Designing a minibinder for an Acinetobacter phage tail lysozyme domain-containing protein

Target sequence: MASLLQKQVYQAYLNAGLSPNQARIITAEVGREGSFSPKNLFGVHIDPKNGAANLGMLSWQGNRGQALYQDLKSKGLIKGNGILPTQEALNSMAHFSVNEMRNNKAYSKTAQTFLNNPDIDYQTGAAVLGRDYIRWRYDDPVYKSGHVNRDKFYQAMGGVVGQQSQQEYKPEYVPQNLLQAKSGYKAEYVPKDNLTQEGYQPEYVPQQLLGG

Starting binder: MEKVKKEYEKAQKRYREFKSVFEEVFEKGGKATKKDFEKLFEALVLLAFQVKGLKEEIAEELERRQ

Backbone model:
Amino acid sequence: MASLLQKQVYQAYLNAGLSPNQARIITAEVGREGSFSPKNLFGVHIDPKNGAANLGMLSWQGNRGQALYQDLKSKGLIKGNGILPTQEALNSMAHFSVNEMRNNKAYSKTAQTFLNNPDIDYQTGAAVLGRDYIRWRYDDPVYKSGHVNRDKFYQAMGGVVGQQSQQEYKPEYVPQNLLQAKSGYKAEYVPKDNLTQEGYQPEYVPQQLLGG
Amino acid sequence: MEKVKKEYEKAQKRYREFKSVFEEVFEKGGKATKKDFEKLFEALVLLAFQVKGLKEEIAEELERRQ
Repeated sequence: MASLLQKQVYQAYLNAGLSPNQARIITAEVGREGSFSPKNLFGVHIDPKNGAANLGMLSWQGNRGQALYQDLKSKGLIKGNGILPTQEALNSMAHFSVNEMRNNKAYSKTAQTFLNNPDIDYQTGAAVLGRDYIRWRYDDPVYKSGHVNRDKFYQAMGGVVGQQSQQEYKPEYVPQNLLQAKSGYKAEYVPKDNLTQEGYQPEYVPQQLLGG
Repeated sequence: MEKVKKEYEKAQKRYREFKSVFEEVFEKGGKATKKDFEKLFEALVLLAFQVKGLKEEIAEELERRQ
């Protein structure tokens, strides 16, 4: 059973214009990044091993992280040194993801293979996202647990995607047509695969949800 | 080389901003507030983003020079 936060991330990707199939796949990658803990979804941390700052649900770094920070700050979605823990902030991060894929030519393979293929199969979608877009250590055997964790989050959404969920909240995000934005920055960012268990256990991922 | 130089200048600017905020917080000592430390952390995060961007541009420039 998927946590509330996992379902909210999934909804954010639907709001960004992805199909249920596409949204399920990239939401599993968000799960791999930080298990949907609020600290990872809405936080920033600096990796003590290499000094890299990581921002938000896909651990954006470098020039990508700076661009996300400026985008969220311009929308009033930064409070203190974190992201506001709201559906609007999740929607904004998901829109930022989709706009990166669409508009930055560094991710043109992701746009062609993932974004333009609403019915992409899970393995193909996860591979292009992991290798070409997120750029985590997808092929490094040291990080093979990332695949196991991504699979668990993907399976957890199977029951939810098959059921139409009722959403009674007013979204803080105002729906718009799919935005076409051109980005001039070059992204060479390779996110770390960091499954953080930072001493708090989110109530949103009960142990019984492992394995779907 | 000119992209590397631009990224280096941006990193120098972020460092000066961080140093300025650090000196302000240090001068306050025990009077520093939570907001003062949030400002310091923001400056550190922005510097960390920019250093990563500089490292990436250097790596790309080295690849172009082969």

Every structure and outcome here comes from computed predictions of the interface, not from measurements of binding.

Step 1. What does F49H+K52D, on the binder's second helix, do to the starting design?

Prediction: Affinity falls sharply. Binder F49 lies against target A53, L55, Q61, G62, G65 and Q66, and K52 against target G62. The variant cannot be placed reliably. Polar histidine and acidic aspartate may suit this uncharged patch poorly, though their effects cannot be separated. The starting design remains the template, the best design so far.

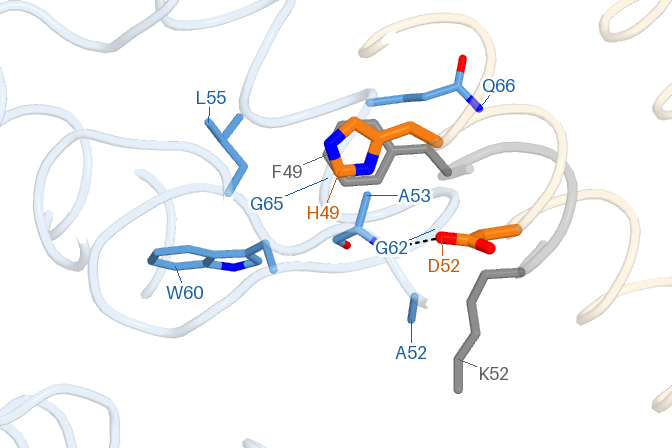
F49H+K52D, with old side chains gray, new ones orange and target residues, including L55, G62 and Q66, blue. These views use one predicted model apiece and draw its polar contacts as dashes; only those that persist from model to model count as bonds in the text.

Step 2. How does Y8F+L44Y, with one substitution on each helix, compare?

Prediction: Affinity is about unchanged. Neither residue at binder position 8 makes a lasting contact, and tyrosine at 44 rests on target I46 as leucine does, although the binder shifts. Neither substitution is kept.

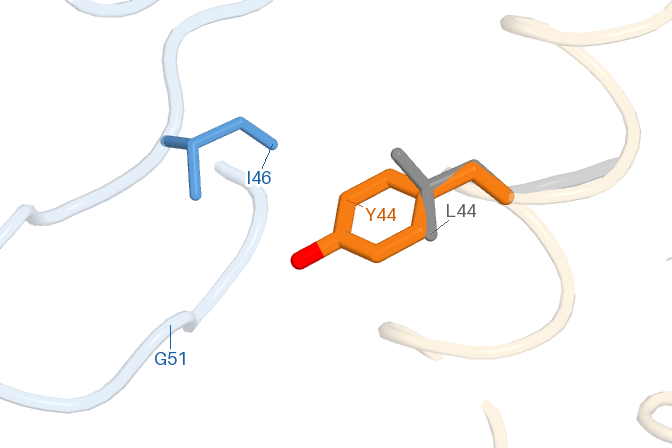
L44Y near target I46 and G51, with the old binder laid onto the new pose.

Step 3. What follows from L47Y+A48L, in the middle of the second helix?

Prediction: The pair is expected to help. Binder A48 only grazes target G51 and A53, whereas leucine, in a shifted pose, fits against target I46 and A53. Position 47 has no steady partner before or after, so added hydrophobic contact at 48 is a plausible explanation, though it is not tested alone. This variant becomes the template.

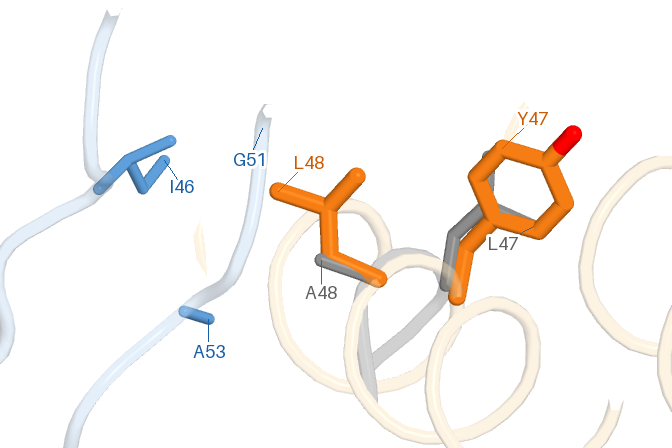
L47Y+A48L with target I46, G51 and A53.

Step 4. What is the effect of Q50S+E60R, farther along that helix?

Prediction: Affinity falls. In the template, Q50 brushes target N63 and Q66, and the shorter serine loses even that. Binder E60 has no regular partner, and arginine only just reaches target D193. The binder moves and its E7 gains a hydrogen bond to target N63, apparently too little to compensate. The template stands.

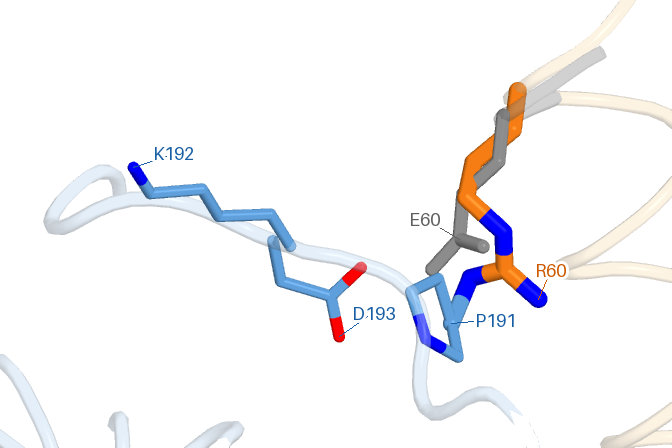
E60R near target P191, K192 and D193, with the old binder laid onto the new pose.

Step 5. How do the neighboring substitutions L48I+F49N fare?

Prediction: They are expected to hurt badly. No dependable pose emerges. Isoleucine branches closer to the backbone than the leucine that meets target I46 and A53, and asparagine replaces the broad F49 ring with a small polar group. Either could spoil the fit, and both are discarded.

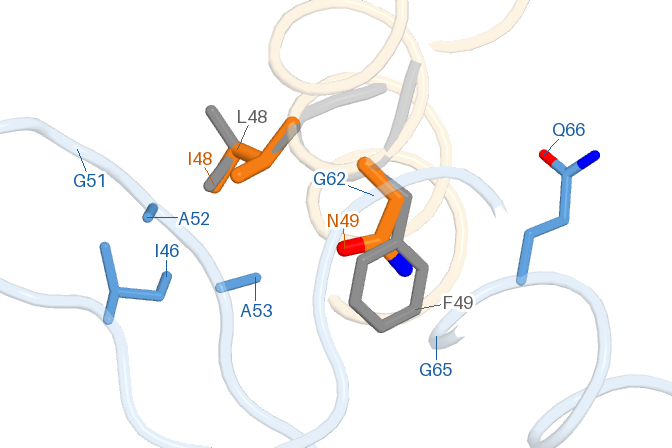
L48I+F49N laid onto the earlier pose, near target I46, A53, G62 and Q66.

Step 6. What happens with L48M+K52Q, a helical turn apart?

Prediction: Affinity drops. Methionine keeps leucine's partners, target I46 and A53. Glutamine stays against target G62 but loses lysine's hydrogen bond and packing with target Q61, and the pose changes. The cost could lie in that loss or in methionine's greater flexibility. The template is unchanged.

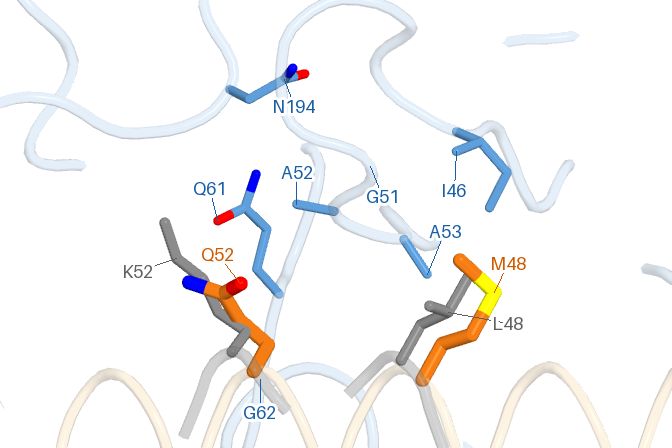
L48M+K52Q with target I46, A53, Q61 and G62.

Step 7. What comes of replacing two second-helix glutamates through E42K+E60F?

Prediction: Affinity falls steeply. Binder E42 leans on target Y69, hydrogen-bonds to it and forms a salt bridge with target K73, while E60 has no stable contact. The variant's placement is uncertain, but a lysine facing K73 would plausibly turn attraction into repulsion. The pair is dropped.

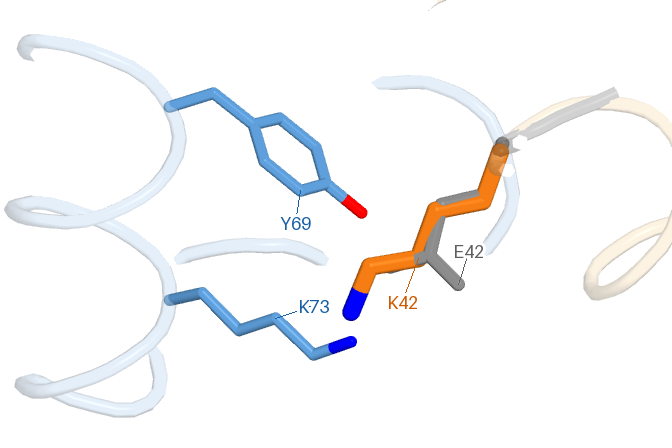
E42K laid onto the earlier pose, beside target Y69 and K73.

Step 8. How does the template respond to R14T+F49L, which alters both helices?

Prediction: This is expected to hurt greatly. The variant finds no convincing position on the target. Threonine is probably too short for the hydrogen bond from binder R14 to target Q66, and leucine lacks the flat face that F49 presents to target G62 and G65. Either loss may matter, and neither substitution stays.

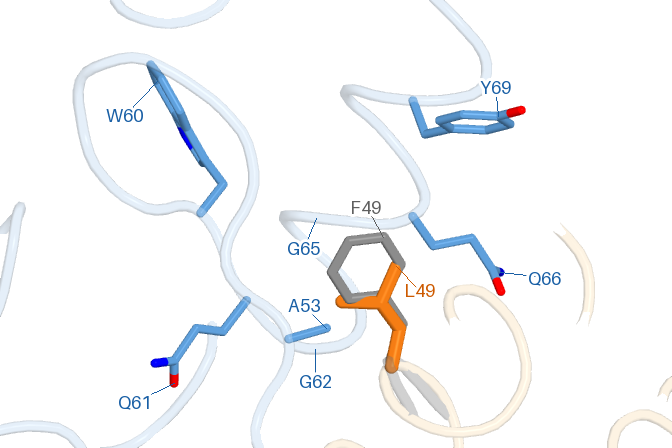
F49L laid onto the earlier pose, near target A53, G62, G65 and Q66.

Step 9. What about F49M+K52G on the second helix?

Prediction: Affinity falls. Methionine retains the ring's partners except target Q61, and its backbone hydrogen-bonds to that of target G62. Glycine only skims target A52, Q61 and G62, losing lysine's hydrogen bond. As the binder shifts, its L46 meets target Q66 and its K55 bonds to the backbone of target N50, but its L48 leaves target I46. Methionine seems a partial stand-in for phenylalanine, and the template is retained.

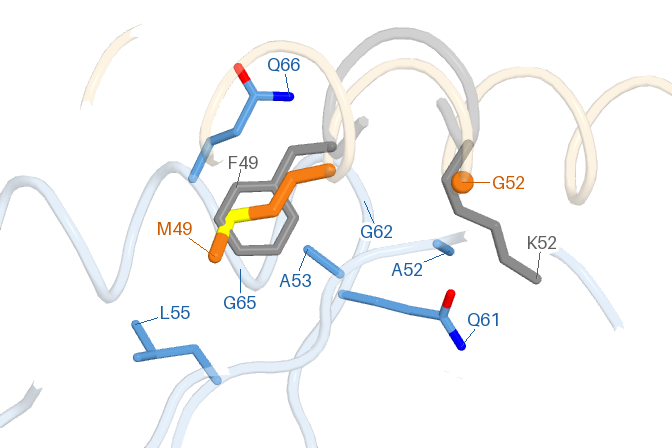
F49M+K52G with target A53, L55, Q61, G62 and Q66.

Step 10. Where does L46Y+E56M, on the same helix, lead?

Prediction: Affinity falls a long way. Binder L46 sits against target Y69, whereas E56 has no consistent partner. Tyrosine may be too bulky at 46, but without a trustworthy pose the contacts cannot settle this. Both substitutions are set aside.

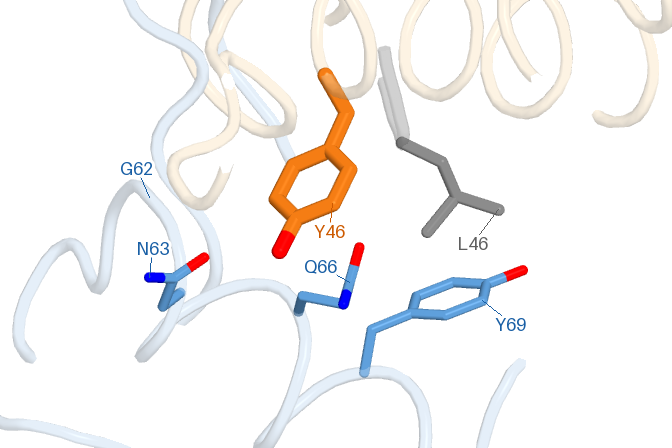
L46Y laid onto the earlier pose, near target G62, N63, Q66 and Y69.

Step 11. What does F41L+E42I, early in the second helix, do?

Prediction: It is expected to hurt severely. Binder F41 lies against target V44 and N81, and leucine offers less surface. Isoleucine cannot reproduce the polar bonds from E42 to target Y69 and K73. The variant has no reliable pose and is not kept. Together with step 7, this suggests that E42 matters, though neither step isolates it.

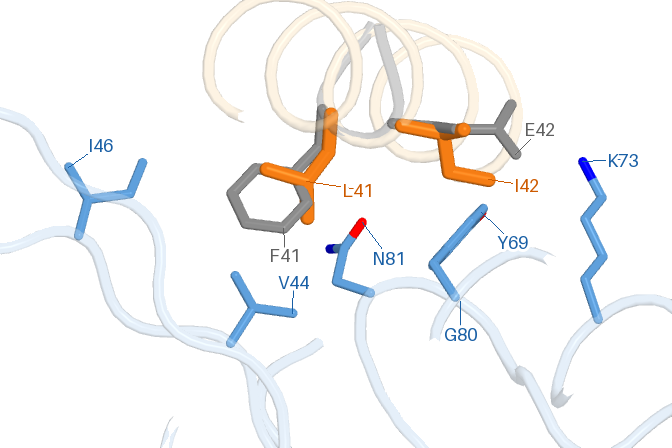
F41L+E42I laid onto the earlier pose, near target V44, Y69, K73 and N81.

Step 12. How does L44Y+V45L, one turn farther on, compare?

Prediction: Affinity rises. Binder position 44 trades a glancing contact with target I46 for packing against target N194. Leucine at 45 keeps target V44 and also reaches Y69. The pose shifts, and binder M1, V4 and Y8 meet target G211, L209 and V205, respectively. L44Y brings no gain alongside Y8F in step 2, so the benefit may come from V45L or depend on the changed neighbors. Both substitutions enter the template.

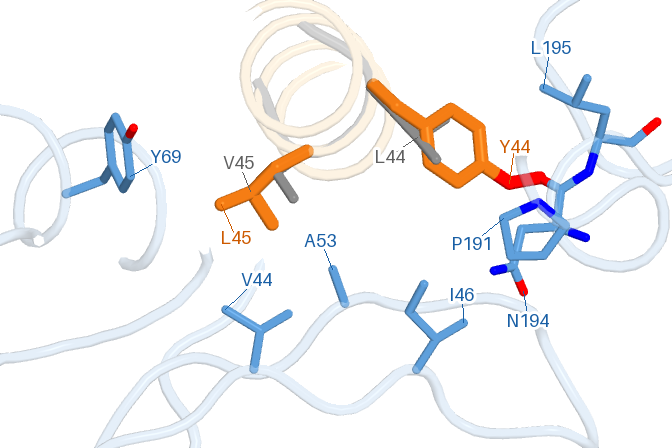
L44Y+V45L near target V44, I46, Y69 and N194, with the old binder laid onto the new pose.

Step 13. What results from K52Q+G53A on the second helix?

Prediction: The pair is expected to help. Glutamine keeps target G62 and gives up Q61, while alanine settles against target N63, which glycine only grazes. Alanine may also steady the helix. Elsewhere, binder Y44 gains target V190, and K55 gains target Y204 and a hydrogen bond to the N50 backbone, while binder M1 leaves target G211. Unlike in step 6, K52 has no hydrogen bond to lose, which may make it easier to replace. This becomes the template.

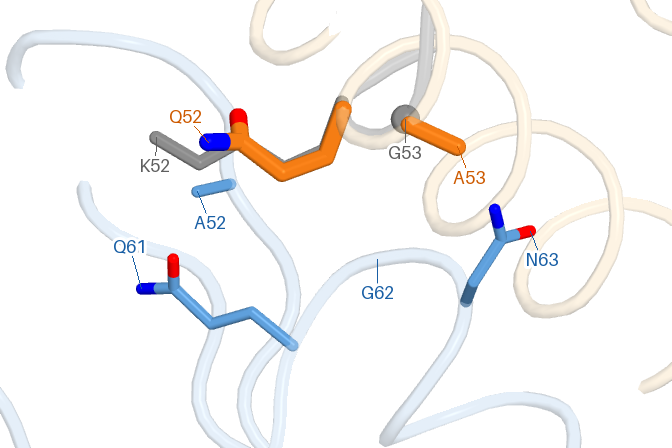
K52Q+G53A with target A52, Q61, G62 and N63.

Step 14. What changes with F18L+K34I, on the first and second helices?

Prediction: Affinity holds roughly level. Leucine loses the contacts of binder F18 with target V190 and L195, and position 34 has no steady partner either way. Binder V4 and Y47 also part from target L209 and Y200. The contacts do not explain why this costs so little. The template stays.

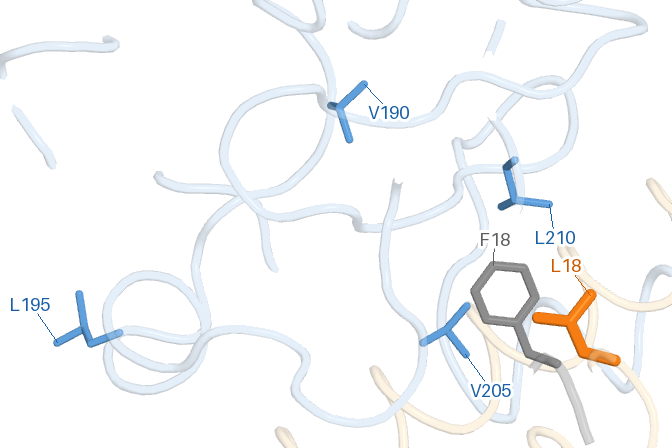
F18L with target V190, L195, V205 and L210.

Step 15. How does Y15E+F41R, putting a charge on each helix, fare?

Prediction: Affinity falls. Glutamate loses the contacts of binder Y15 with target G199 and Y200. Arginine at 41 hydrogen-bonds to target N81 and lies against it and Y185, but gives up target V44. The binder shifts, and its V4 leaves target L209. The new contacts seem not to repay the lost aromatic packing, and the pair is not kept.

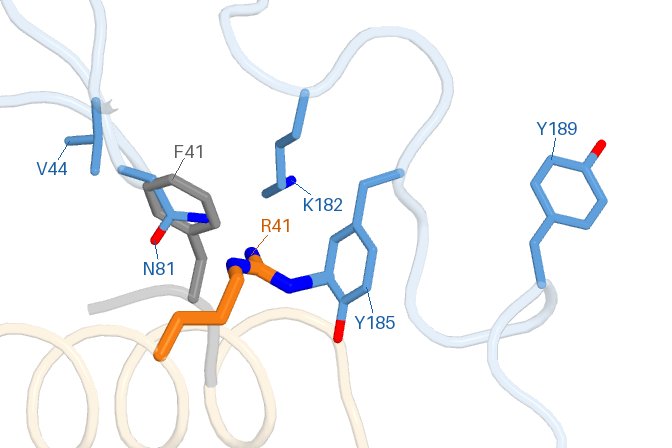
F41R with target V44, N81 and Y185.

The best design is the template from step 13. It carries L44Y+V45L+L47Y+A48L+K52Q+G53A, its interface is modelled with confidence, and its predicted binding is far better than that of the starting design.

Final binder: MEKVKKEYEKAQKRYREFKSVFEEVFEKGGKATKKDFEKLFEAYLLYLFQVQALKEEIAEELERRQ

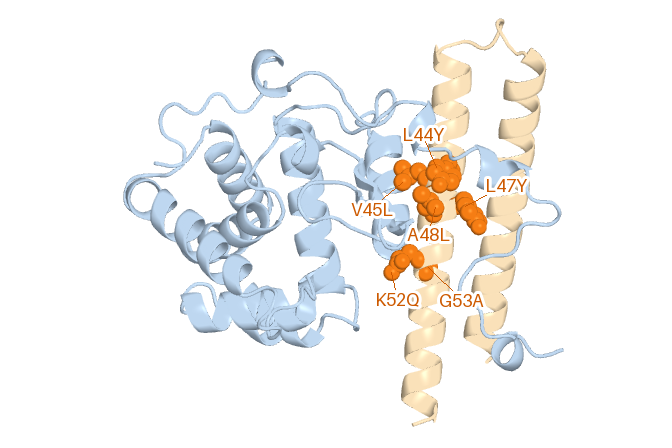
The final complex, with the target pale blue, the binder pale orange and side chains that differ from the start as orange spheres.

The predictions favor a largely hydrophobic face on the binder's second helix: phenylalanine at 49 over target L55, G62 and G65, leucine at 48 against target I46 and A53, leucine at 45 between target V44 and Y69, and phenylalanine at 41 beside target V44 and N81. Polar bonds flank this face, from binder E42 to target Y69 and K73 and from binder R14 to target Q66. Glutamine at 52 and alanine at 53 are favored as a pair.

The favored design also covers the target's stretch from Y189 to L210 with aromatic and aliphatic side chains, including binder Y8, Y15, Y44, Y47, L54 and I58, although the ring of F18 appears dispensable. Because substitutions come in pairs, the cautions are inferences: avoid giving up the phenylalanine at 49, removing the acid at 42, enlarging 46, or exchanging the rings at 15 and 41 for charges.